# Side-chain recognition between a nanobody and ImpK

The target is the type VI secretion system protein ImpK from Achromobacter, possibly a single domain of it. The binder is a 113-residue nanobody, numbered sequentially along its chain.

Target sequence: MTQAVRAGADPDLFLHTPMLDETLLHLAVLDRHARLGPLHAWRARCVALMAEVDGALLARNVTPEQAHRLRLSHALLLDDATLASCPEPMRKEWQDATLCRIELGEPDAADVVLAHLDALARHPDRGGAWLNWYARLFAAGLLRRRPDAIQRCRQVNERLREAWPWACGEEQGSD

Starting design: QVQLQESGGGLVQAGGSLRLSCAASGNTRSVNSIGWYRQAPGKEREFVAAILRTGITEYADSVKGRFTISRDNAKNTVYLQMNSLKPEDTAVYYCASANKEYWGQGTQVTVSS

Folding the sequences together gives this model.
Amino acid sequence: MTQAVRAGADPDLFLHTPMLDETLLHLAVLDRHARLGPLHAWRARCVALMAEVDGALLARNVTPEQAHRLRLSHALLLDDATLASCPEPMRKEWQDATLCRIELGEPDAADVVLAHLDALARHPDRGGAWLNWYARLFAAGLLRRRPDAIQRCRQVNERLREAWPWACGEEQGSD
Amino acid sequence: QVQLQESGGGLVQAGGSLRLSCAASGNTRSVNSIGWYRQAPGKEREFVAAILRTGITEYADSVKGRFTISRDNAKNTVYLQMNSLKPEDTAVYYCASANKEYWGQGTQVTVSS
Repeated sequence: MTQAVRAGADPDLFLHTPMLDETLLHLAVLDRHARLGPLHAWRARCVALMAEVDGALLARNVTPEQAHRLRLSHALLLDDATLASCPEPMRKEWQDATLCRIELGEPDAADVVLAHLDALARHPDRGGAWLNWYARLFAAGLLRRRPDAIQRCRQVNERLREAWPWACGEEQGSD
Repeated sequence: QVQLQESGGGLVQAGGSLRLSCAASGNTRSVNSIGWYRQAPGKEREFVAAILRTGITEYADSVKGRFTISRDNAKNTVYLQMNSLKPEDTAVYYCASANKEYWGQGTQVTVSS
């Protein structure tokens, strides 16, 4: 049922790694104050955050497929947050040179991530390692610029939580 | 696409030193963070050291204080300076990108007692 996912993935890679901590902190500050500062300094910050994810990947035993999806979804979150916070003309400038396009060579990152979410929805028993990763990214605003994706993200999260109830137990608070 | 090529391996006496190089070519923007790994016969490949795009370095406990990783961005090359070599450091050494898509072919390091 979920043997391939459990055998091929380390749930602790996605659950307890600090690779997203700095990203979530910076995005929480951005959401509260809606201030990017100079765009070039913000871009350098984003590149440094991507390097922290790289460090976590280098130290762990992940497949190339897992590494690609982690890097892309993380960069997409940063692009979405940036584009949501930028006034014109800064938004156009960033949109012409997103992190996904410039750093990862993927101009269609949102579609690639949505395809992965669709695959997880079809086989939620294979997606347990992704549950907490995507739950964190959704909470931080992943794909917020695609209103058509919001229900899909919610449905994927619900189906993964149904298939992996043990992974969700601690997130529902203390007893 | 990216190619990674290791060099600098060889035979050295215990206590000696070697410097390995990992040269990157092609679209090197996607390989800004690089790790070194090693694999001894019959064992699993293990992490040795990494250097991130930011210049931050990390080391496995078994090599801390003896190995130093560095980068020359102008040459797109990452170096692993290995000092105070021990027979247990004998392995094929590989460099790899953070996305795990690109691996070098490996260079043999043999440390004689």

All structures and outcomes here are computed from a model of the interface, and none is measured.

The starting design lies along a target helix running through Val47 and Ala59. In CDR2, Ala50, Leu52, Arg53 and Thr54 rest against the target's Leu58, Gly55, Val47 and Ala48, respectively, and Arg53 also forms a salt bridge with target Glu103. In CDR1, Arg29 meets target Ile102 and Ser33 hydrogen-bonds to target Asp54. Framework Tyr37 hydrogen-bonds to the backbone of target Leu58, while Phe47 covers target Ala59.

In CDR3, Ala98 sits against the target's Asp54 and Leu58, and Asn99 against its Arg71. Lys100 hydrogen-bonds to the backbone of target Leu57 and Arg60 and lies along target Val62 and Pro64. This design is the first lead, and each new design is built from and compared with the current lead.

## 1. Arg29 to Val, Gly35 to Arg

With Arg29 to Val and Gly35 to Arg in place, the binder is predicted to underperform the current lead. In the lead, these CDR1 residues touch target Ile102 and graze target Leu58, respectively. The variant has no reliable placement. A large, charged side chain may fit poorly where glycine sat, but the shortened residue 29 could also matter.

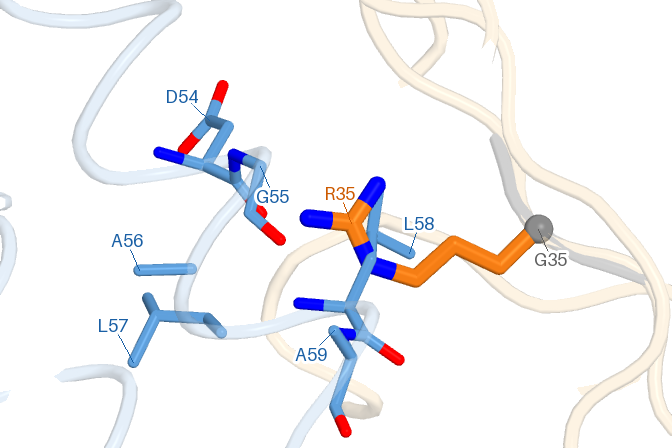
Gly35 to Arg, overlaid on the earlier pose near target Asp54, Leu58 and Ala59, with the old side chain gray, the new one orange and target residues blue. These views use one predicted model apiece and draw its polar contacts as dashes; some don't hold up in repeat predictions, and the text doesn't count them.

## 2. Asn32 to Ile, Gly35 to Arg

Incorporating Asn32 to Ile and Gly35 to Arg in CDR1 is expected to reduce affinity. Asn32 only brushes target Glu103 in the lead, and the model again settles on no dependable pose. Arg35, shared with design 1, is the natural suspect beside the target's nonpolar Leu58, although it is never tested alone.

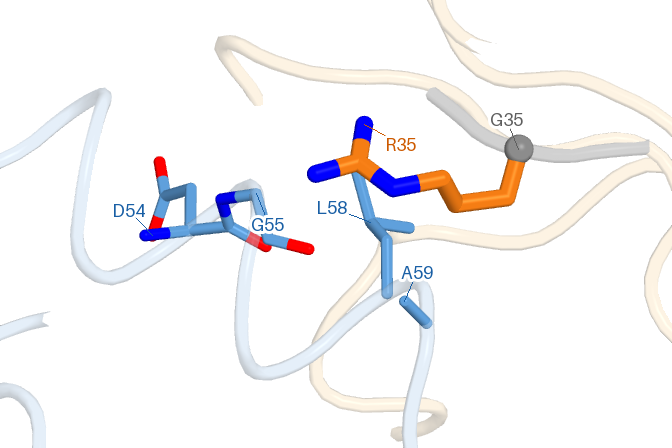
Gly35 to Arg, overlaid on the earlier pose beside target Gly55, Leu58 and Ala59.

## 3. Leu52 to Tyr

For Leu52 to Tyr in CDR2, predicted binding is about unchanged. The pose, however, differs: leucine lay over target Gly55, whereas tyrosine meets the target's Arg43, Ile102 and Glu103. The ring apparently trades one arrangement for another of similar merit, and the mutation is not kept.

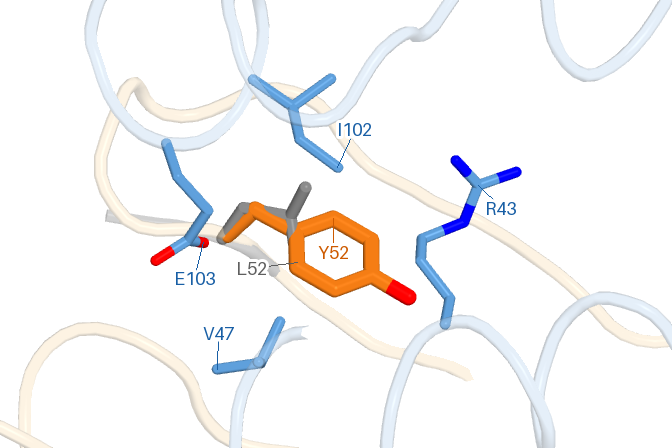
Leu52 to Tyr, with the old binder overlaid on the new pose near target Arg43, Ile102 and Glu103.

## 4. Asn32 to Tyr, Lys100 to Pro

Asn32 to Tyr in CDR1, together with Lys100 to Pro in CDR3, is predicted to disfavor binding. The variant cannot be placed with confidence. Asn32 contributes little contact, but proline cannot donate the hydrogen bonds that Lys100 makes to the target backbone, and it constrains the loop. That is a plausible cause, though Tyr32 may share it.

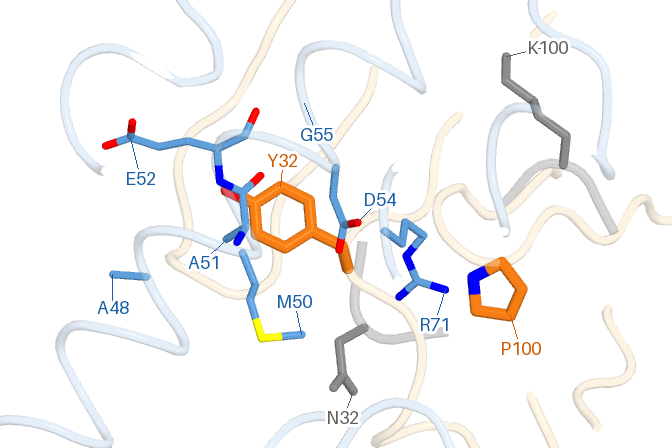
Lys100 to Pro and Asn32 to Tyr, overlaid on the earlier pose with target Ala51, Asp54 and Arg71.

## 5. Leu52 to Ile, Arg53 to Trp

Were the binder to take on Leu52 to Ile and Arg53 to Trp, the predicted result would be weaker binding. No clear pose emerges for this CDR2 pair. Isoleucine is a modest change over target Gly55, whereas tryptophan removes the charge that pairs with target Glu103 and adds bulk near target Val47. Their effects cannot be separated here.

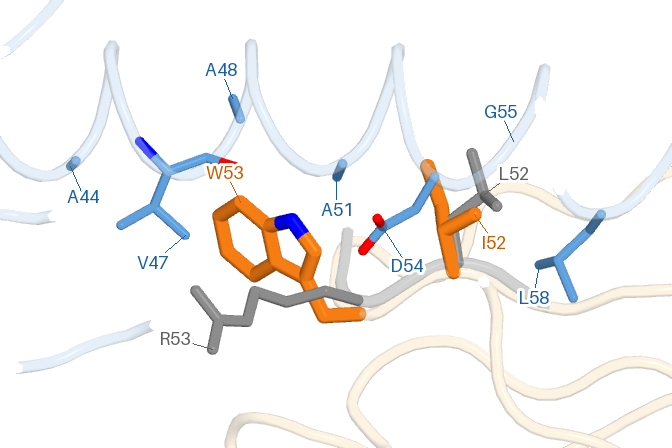
Arg53 to Trp and Leu52 to Ile, overlaid on the earlier pose along target Val47, Ala51 and Gly55.

## 6. Glu101 to Leu

With Glu101 to Leu in CDR3, the binder appears in the model to outbind the current lead. Glutamate makes no lasting contact, while leucine rests against target Pro64. The proline ring offers a nonpolar surface, so the gain probably comes from covering it with a hydrocarbon side chain. This design becomes the current lead.

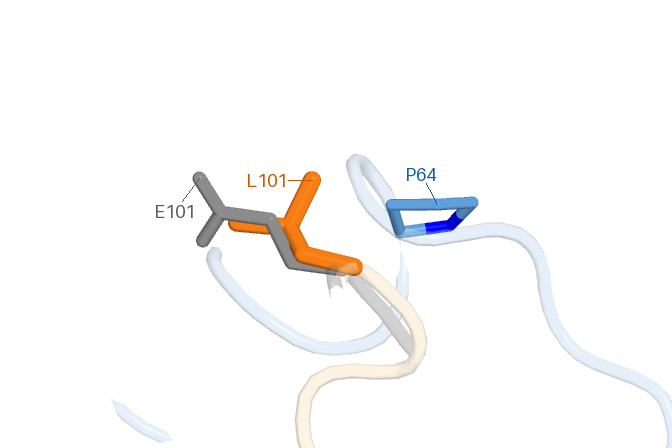
Glu101 to Leu beside target Pro64.

## 7. Arg53 to Lys, Asn99 to Leu

Incorporating Arg53 to Lys and Asn99 to Leu is predicted to reduce affinity sharply, and the pose becomes uncertain. Lysine keeps the CDR2 charge but has less reach and a different hydrogen-bonding geometry for target Glu103. In CDR3, leucine removes a polar group beside target Arg71. Either change could be responsible.

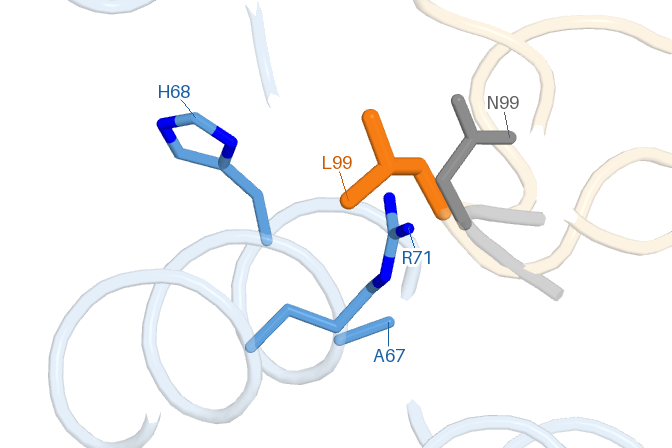
Asn99 to Leu near target Ala67, His68 and Arg71.

## 8. Ala50 to Tyr, Asn99 to Asp

For Ala50 to Tyr with Asn99 to Asp, the prediction is improved binding. In CDR2, alanine reaches only target Leu58, while tyrosine spreads across the target's Gly55, Leu58 and Ala59, where the small residues leave room for a ring. In CDR3, aspartate preserves the contact with target Arg71 and adds a salt bridge to it. Both may help, and both pass into the new lead.

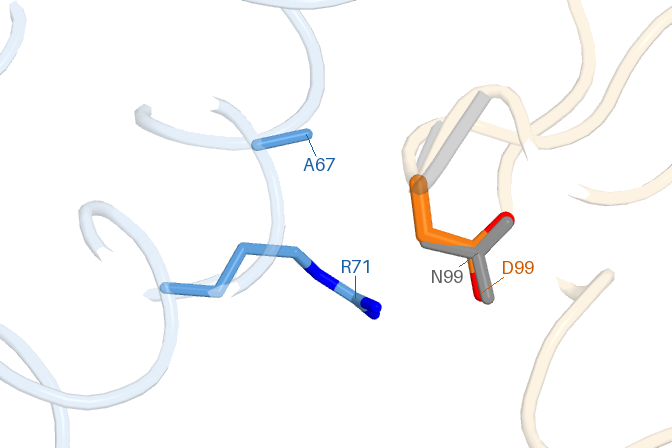
Asn99 to Asp near target Ala67 and Arg71.

## 9. Asp99 to Gly, Lys100 to Gly

Asp99 to Gly and Lys100 to Gly within CDR3 are predicted to disfavor binding strongly. The model finds no convincing arrangement. The mutations strip away the side chains that engage target Arg71 and the stretch from target Leu57 to Pro64. Adjacent glycines probably loosen the loop as well.

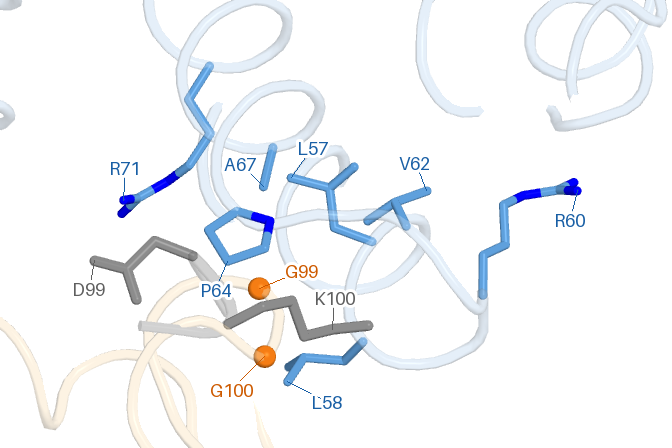
Lys100 to Gly and Asp99 to Gly, overlaid on the earlier pose with target Leu57, Arg60, Pro64 and Arg71.

## 10. Thr54 to Leu

Were the binder to take on Thr54 to Leu in CDR2, a loss of binding would be expected. Leucine touches target Ala48 just as threonine does, while the neighboring Arg53 loses a contact it has in the lead with target Ala51. The extra bulk finds no new partner, but the contacts do not fully explain the decline.

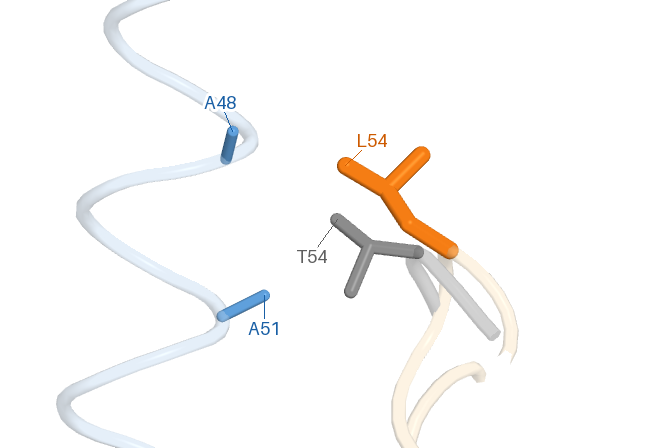
Thr54 to Leu beside target Ala48 and Ala51.

## 11. Leu52 to Ile, Ile56 to Lys

With Leu52 to Ile and Ile56 to Lys in CDR2, the binder is predicted to surpass the current lead. Residue 52 shifts from the target's Ala51 and Gly55 to its Ala51 and Glu52. Ile56 has no steady partner, whereas lysine forms a salt bridge with target Glu52. That charge pair is an attractive explanation, although it is not isolated. Arg53 again loses target Ala51, so that contact seems dispensable. Both mutations are carried forward.

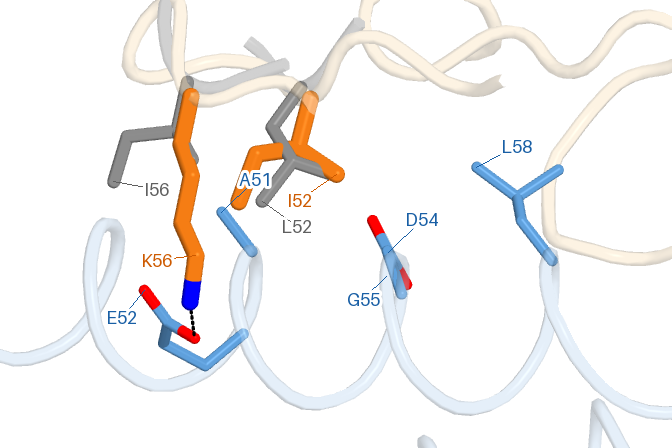
Leu52 to Ile and Ile56 to Lys near target Ala51, Glu52 and Gly55.

## 12. Lys100 to Tyr

Incorporating Lys100 to Tyr in CDR3 is expected to lower affinity greatly. Yet Tyr100 retains lysine's partners, adds a hydrogen bond to the backbone of target Leu58, and lies against target Leu57 and Leu58. The binder's Ile52 also gains contact with target Asp54. These contacts do not explain the result. One possibility is that lysine's positive charge suits the exposed carbonyls at the end of the target helix.

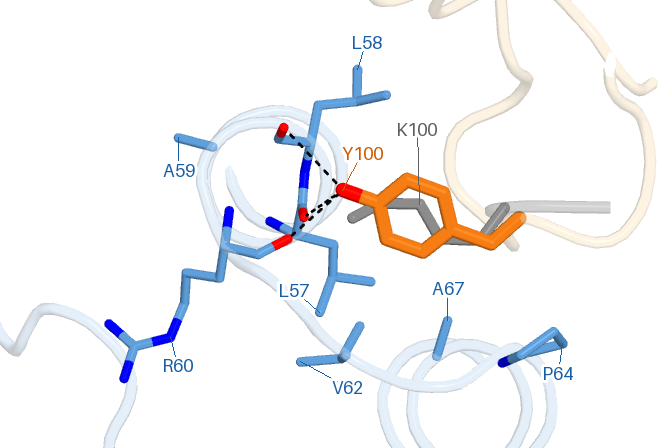
Lys100 to Tyr among target Leu57, Leu58, Arg60, Val62 and Pro64.

## 13. Tyr50 to Ala

For Tyr50 to Ala in CDR2, computed binding is weaker than the current lead's. Alanine keeps contact with target Leu58 but gives up target Gly55 and Ala59. This reversal isolates one mutation from design 8 and supports a contribution from the ring, most likely through broader coverage of the helix.

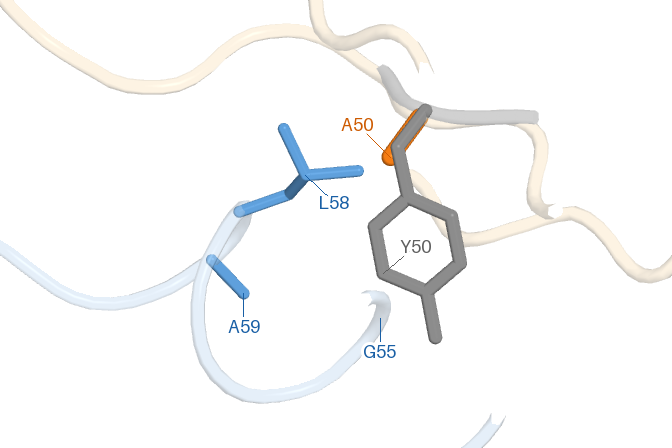
Tyr50 to Ala over target Gly55, Leu58 and Ala59.

## 14. Ala98 to Asp

Ala98 to Asp within CDR3 is predicted to weigh heavily against binding. The variant's position on the target is unresolved. In the lead, alanine's methyl group tucks against the target's Asp54 and Leu58. A carboxylate there would face both a like charge and a nonpolar side chain, which probably accounts for the loss.

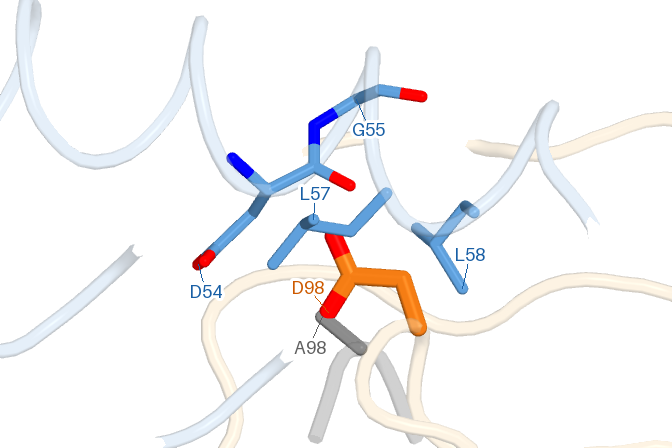
Ala98 to Asp, overlaid on the earlier pose beside target Asp54 and Leu58.

## 15. Asp99 to Tyr

Were the binder to take on Asp99 to Tyr, the model would predict a large loss of binding. Both residues touch target Arg71, and the salt bridge of design 8 is already absent in the current lead. The visible change is next door, where Lys100 loses its hydrogen bond to target Leu57 and its contacts with target Val62 and Pro64. The bulky ring seems to displace this part of CDR3.

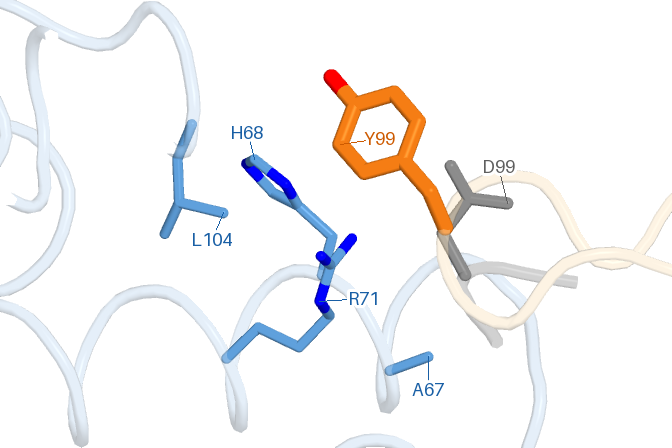
Asp99 to Tyr near target Ala67, His68 and Arg71.

## 16. Ser97 to Tyr, Asp99 to Phe

With Ser97 to Tyr and Asp99 to Phe in CDR3, predicted binding falls far short of the current lead's. No trustworthy pose is found. In the lead, Ser97 just skims target Leu58 and Asp99 meets target Arg71. The result fits design 15 in suggesting that position 99 tolerates rings poorly, though Tyr97 may add crowding of its own.

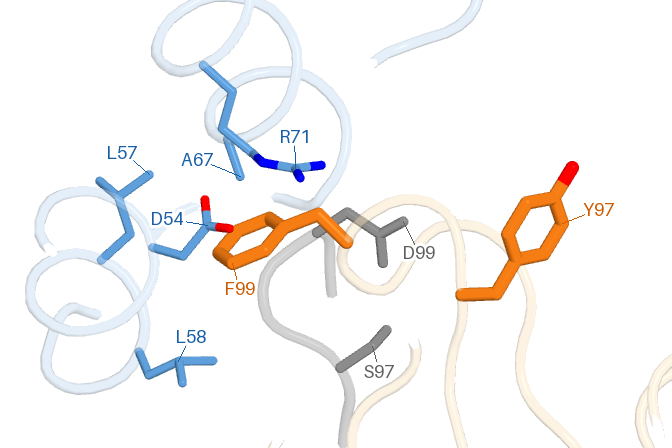
Asp99 to Phe and Ser97 to Tyr near target Asp54, Leu58 and Arg71.

## 17. Ser33 to Met, Lys56 to His

Incorporating Ser33 to Met and Lys56 to His is predicted to cut affinity steeply, leaving the pose in doubt. In CDR1, methionine puts a long nonpolar chain where serine fits against target Asp54. In CDR2, histidine is shorter than lysine and mostly neutral, making it a poorer partner for target Glu52. Neither can be blamed alone.

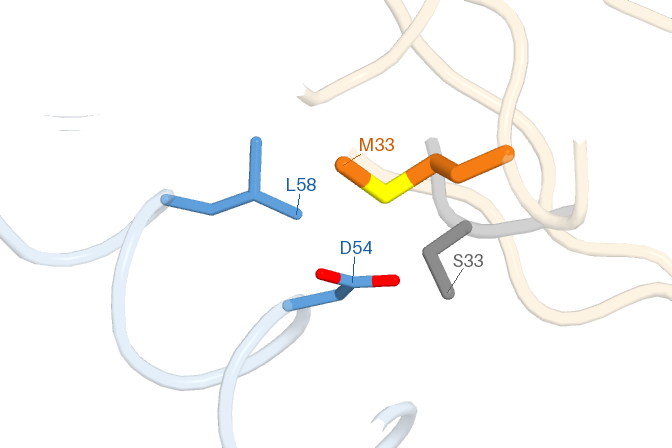
Ser33 to Met beside target Asp54 and Leu58.

## 18. Thr54 to Asp, Ser97 to Gly

For Thr54 to Asp with Ser97 to Gly, the prediction is weakened binding. The binder's residue 54 exchanges its contact with target Ala48 for a negative charge close to target Glu52. Gly97, like serine, only grazes target Leu58. Elsewhere, Arg29 loses the salt bridge it makes with target Glu103 in the lead and gains a hydrogen bond to the backbone of target Ile102. Charge repulsion is a likely contributor, though glycine may also affect CDR3.

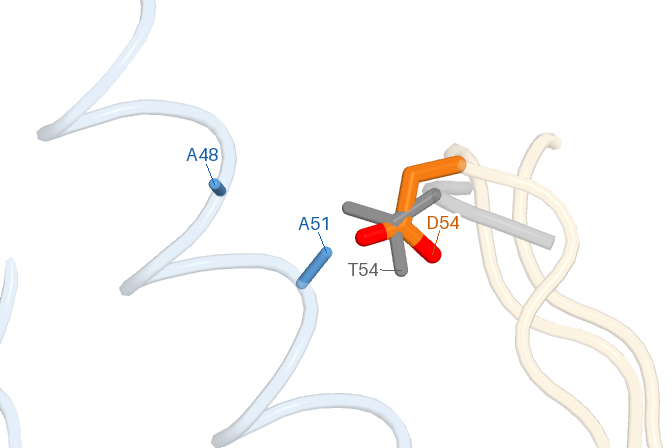
Thr54 to Asp near target Ala48 and Ala51.

## The resulting design

The best design overall is design 11, which carries Ala50 to Tyr, Leu52 to Ile, Ile56 to Lys, Asn99 to Asp and Glu101 to Leu. Its interface is modelled with confidence, and its predicted binding is far better than that of the starting design.

Final sequence: QVQLQESGGGLVQAGGSLRLSCAASGNTRSVNSIGWYRQAPGKEREFVAYIIRTGKTEYADSVKGRFTISRDNAKNTVYLQMNSLKPEDTAVYYCASADKLYWGQGTQVTVSS

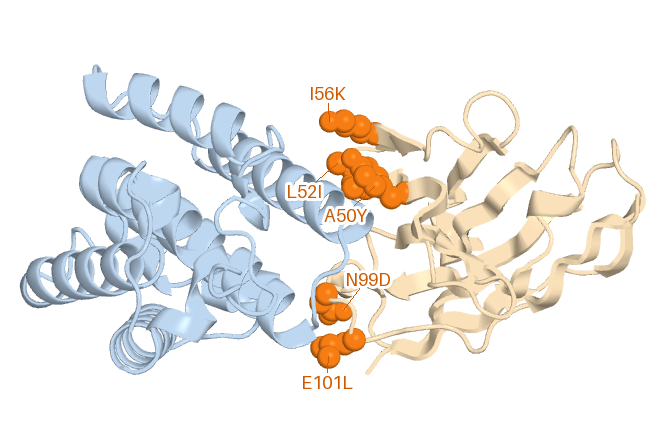
The whole final complex, with the target pale blue, the binder pale orange and the side chains that differ from the start shown as orange spheres.

## What this target asks of a binder

The predictions favor nonpolar coverage of the target's exposed surfaces: an aromatic ring at binder position 50 over target Gly55, Leu58 and Ala59, and leucine at 101 against target Pro64. Each has support from a single mutation. Framework Tyr37 and Phe47 complete the contact around target Leu58 and Ala59, while aliphatic Ile52 covers target Ala51.

The favored design also meets the target's acidic residues with positive charges, placing Lys56 at target Glu52, and Arg29 and Arg53 at target Glu103, although none is tested alone. Lys100 is best retained for the target backbone at Leu57 and Arg60, since even a tyrosine with more contacts is predicted to bind far less well.

Elsewhere the predictions favor compact side chains: alanine at 98, a short polar residue such as aspartate at 99, and threonine at 54. They argue against a ring at 99, extra bulk at 54, and negative charge near the target's Asp54 or Glu52. On the weaker evidence of paired mutations, binder positions 33 and 35 are also best kept small.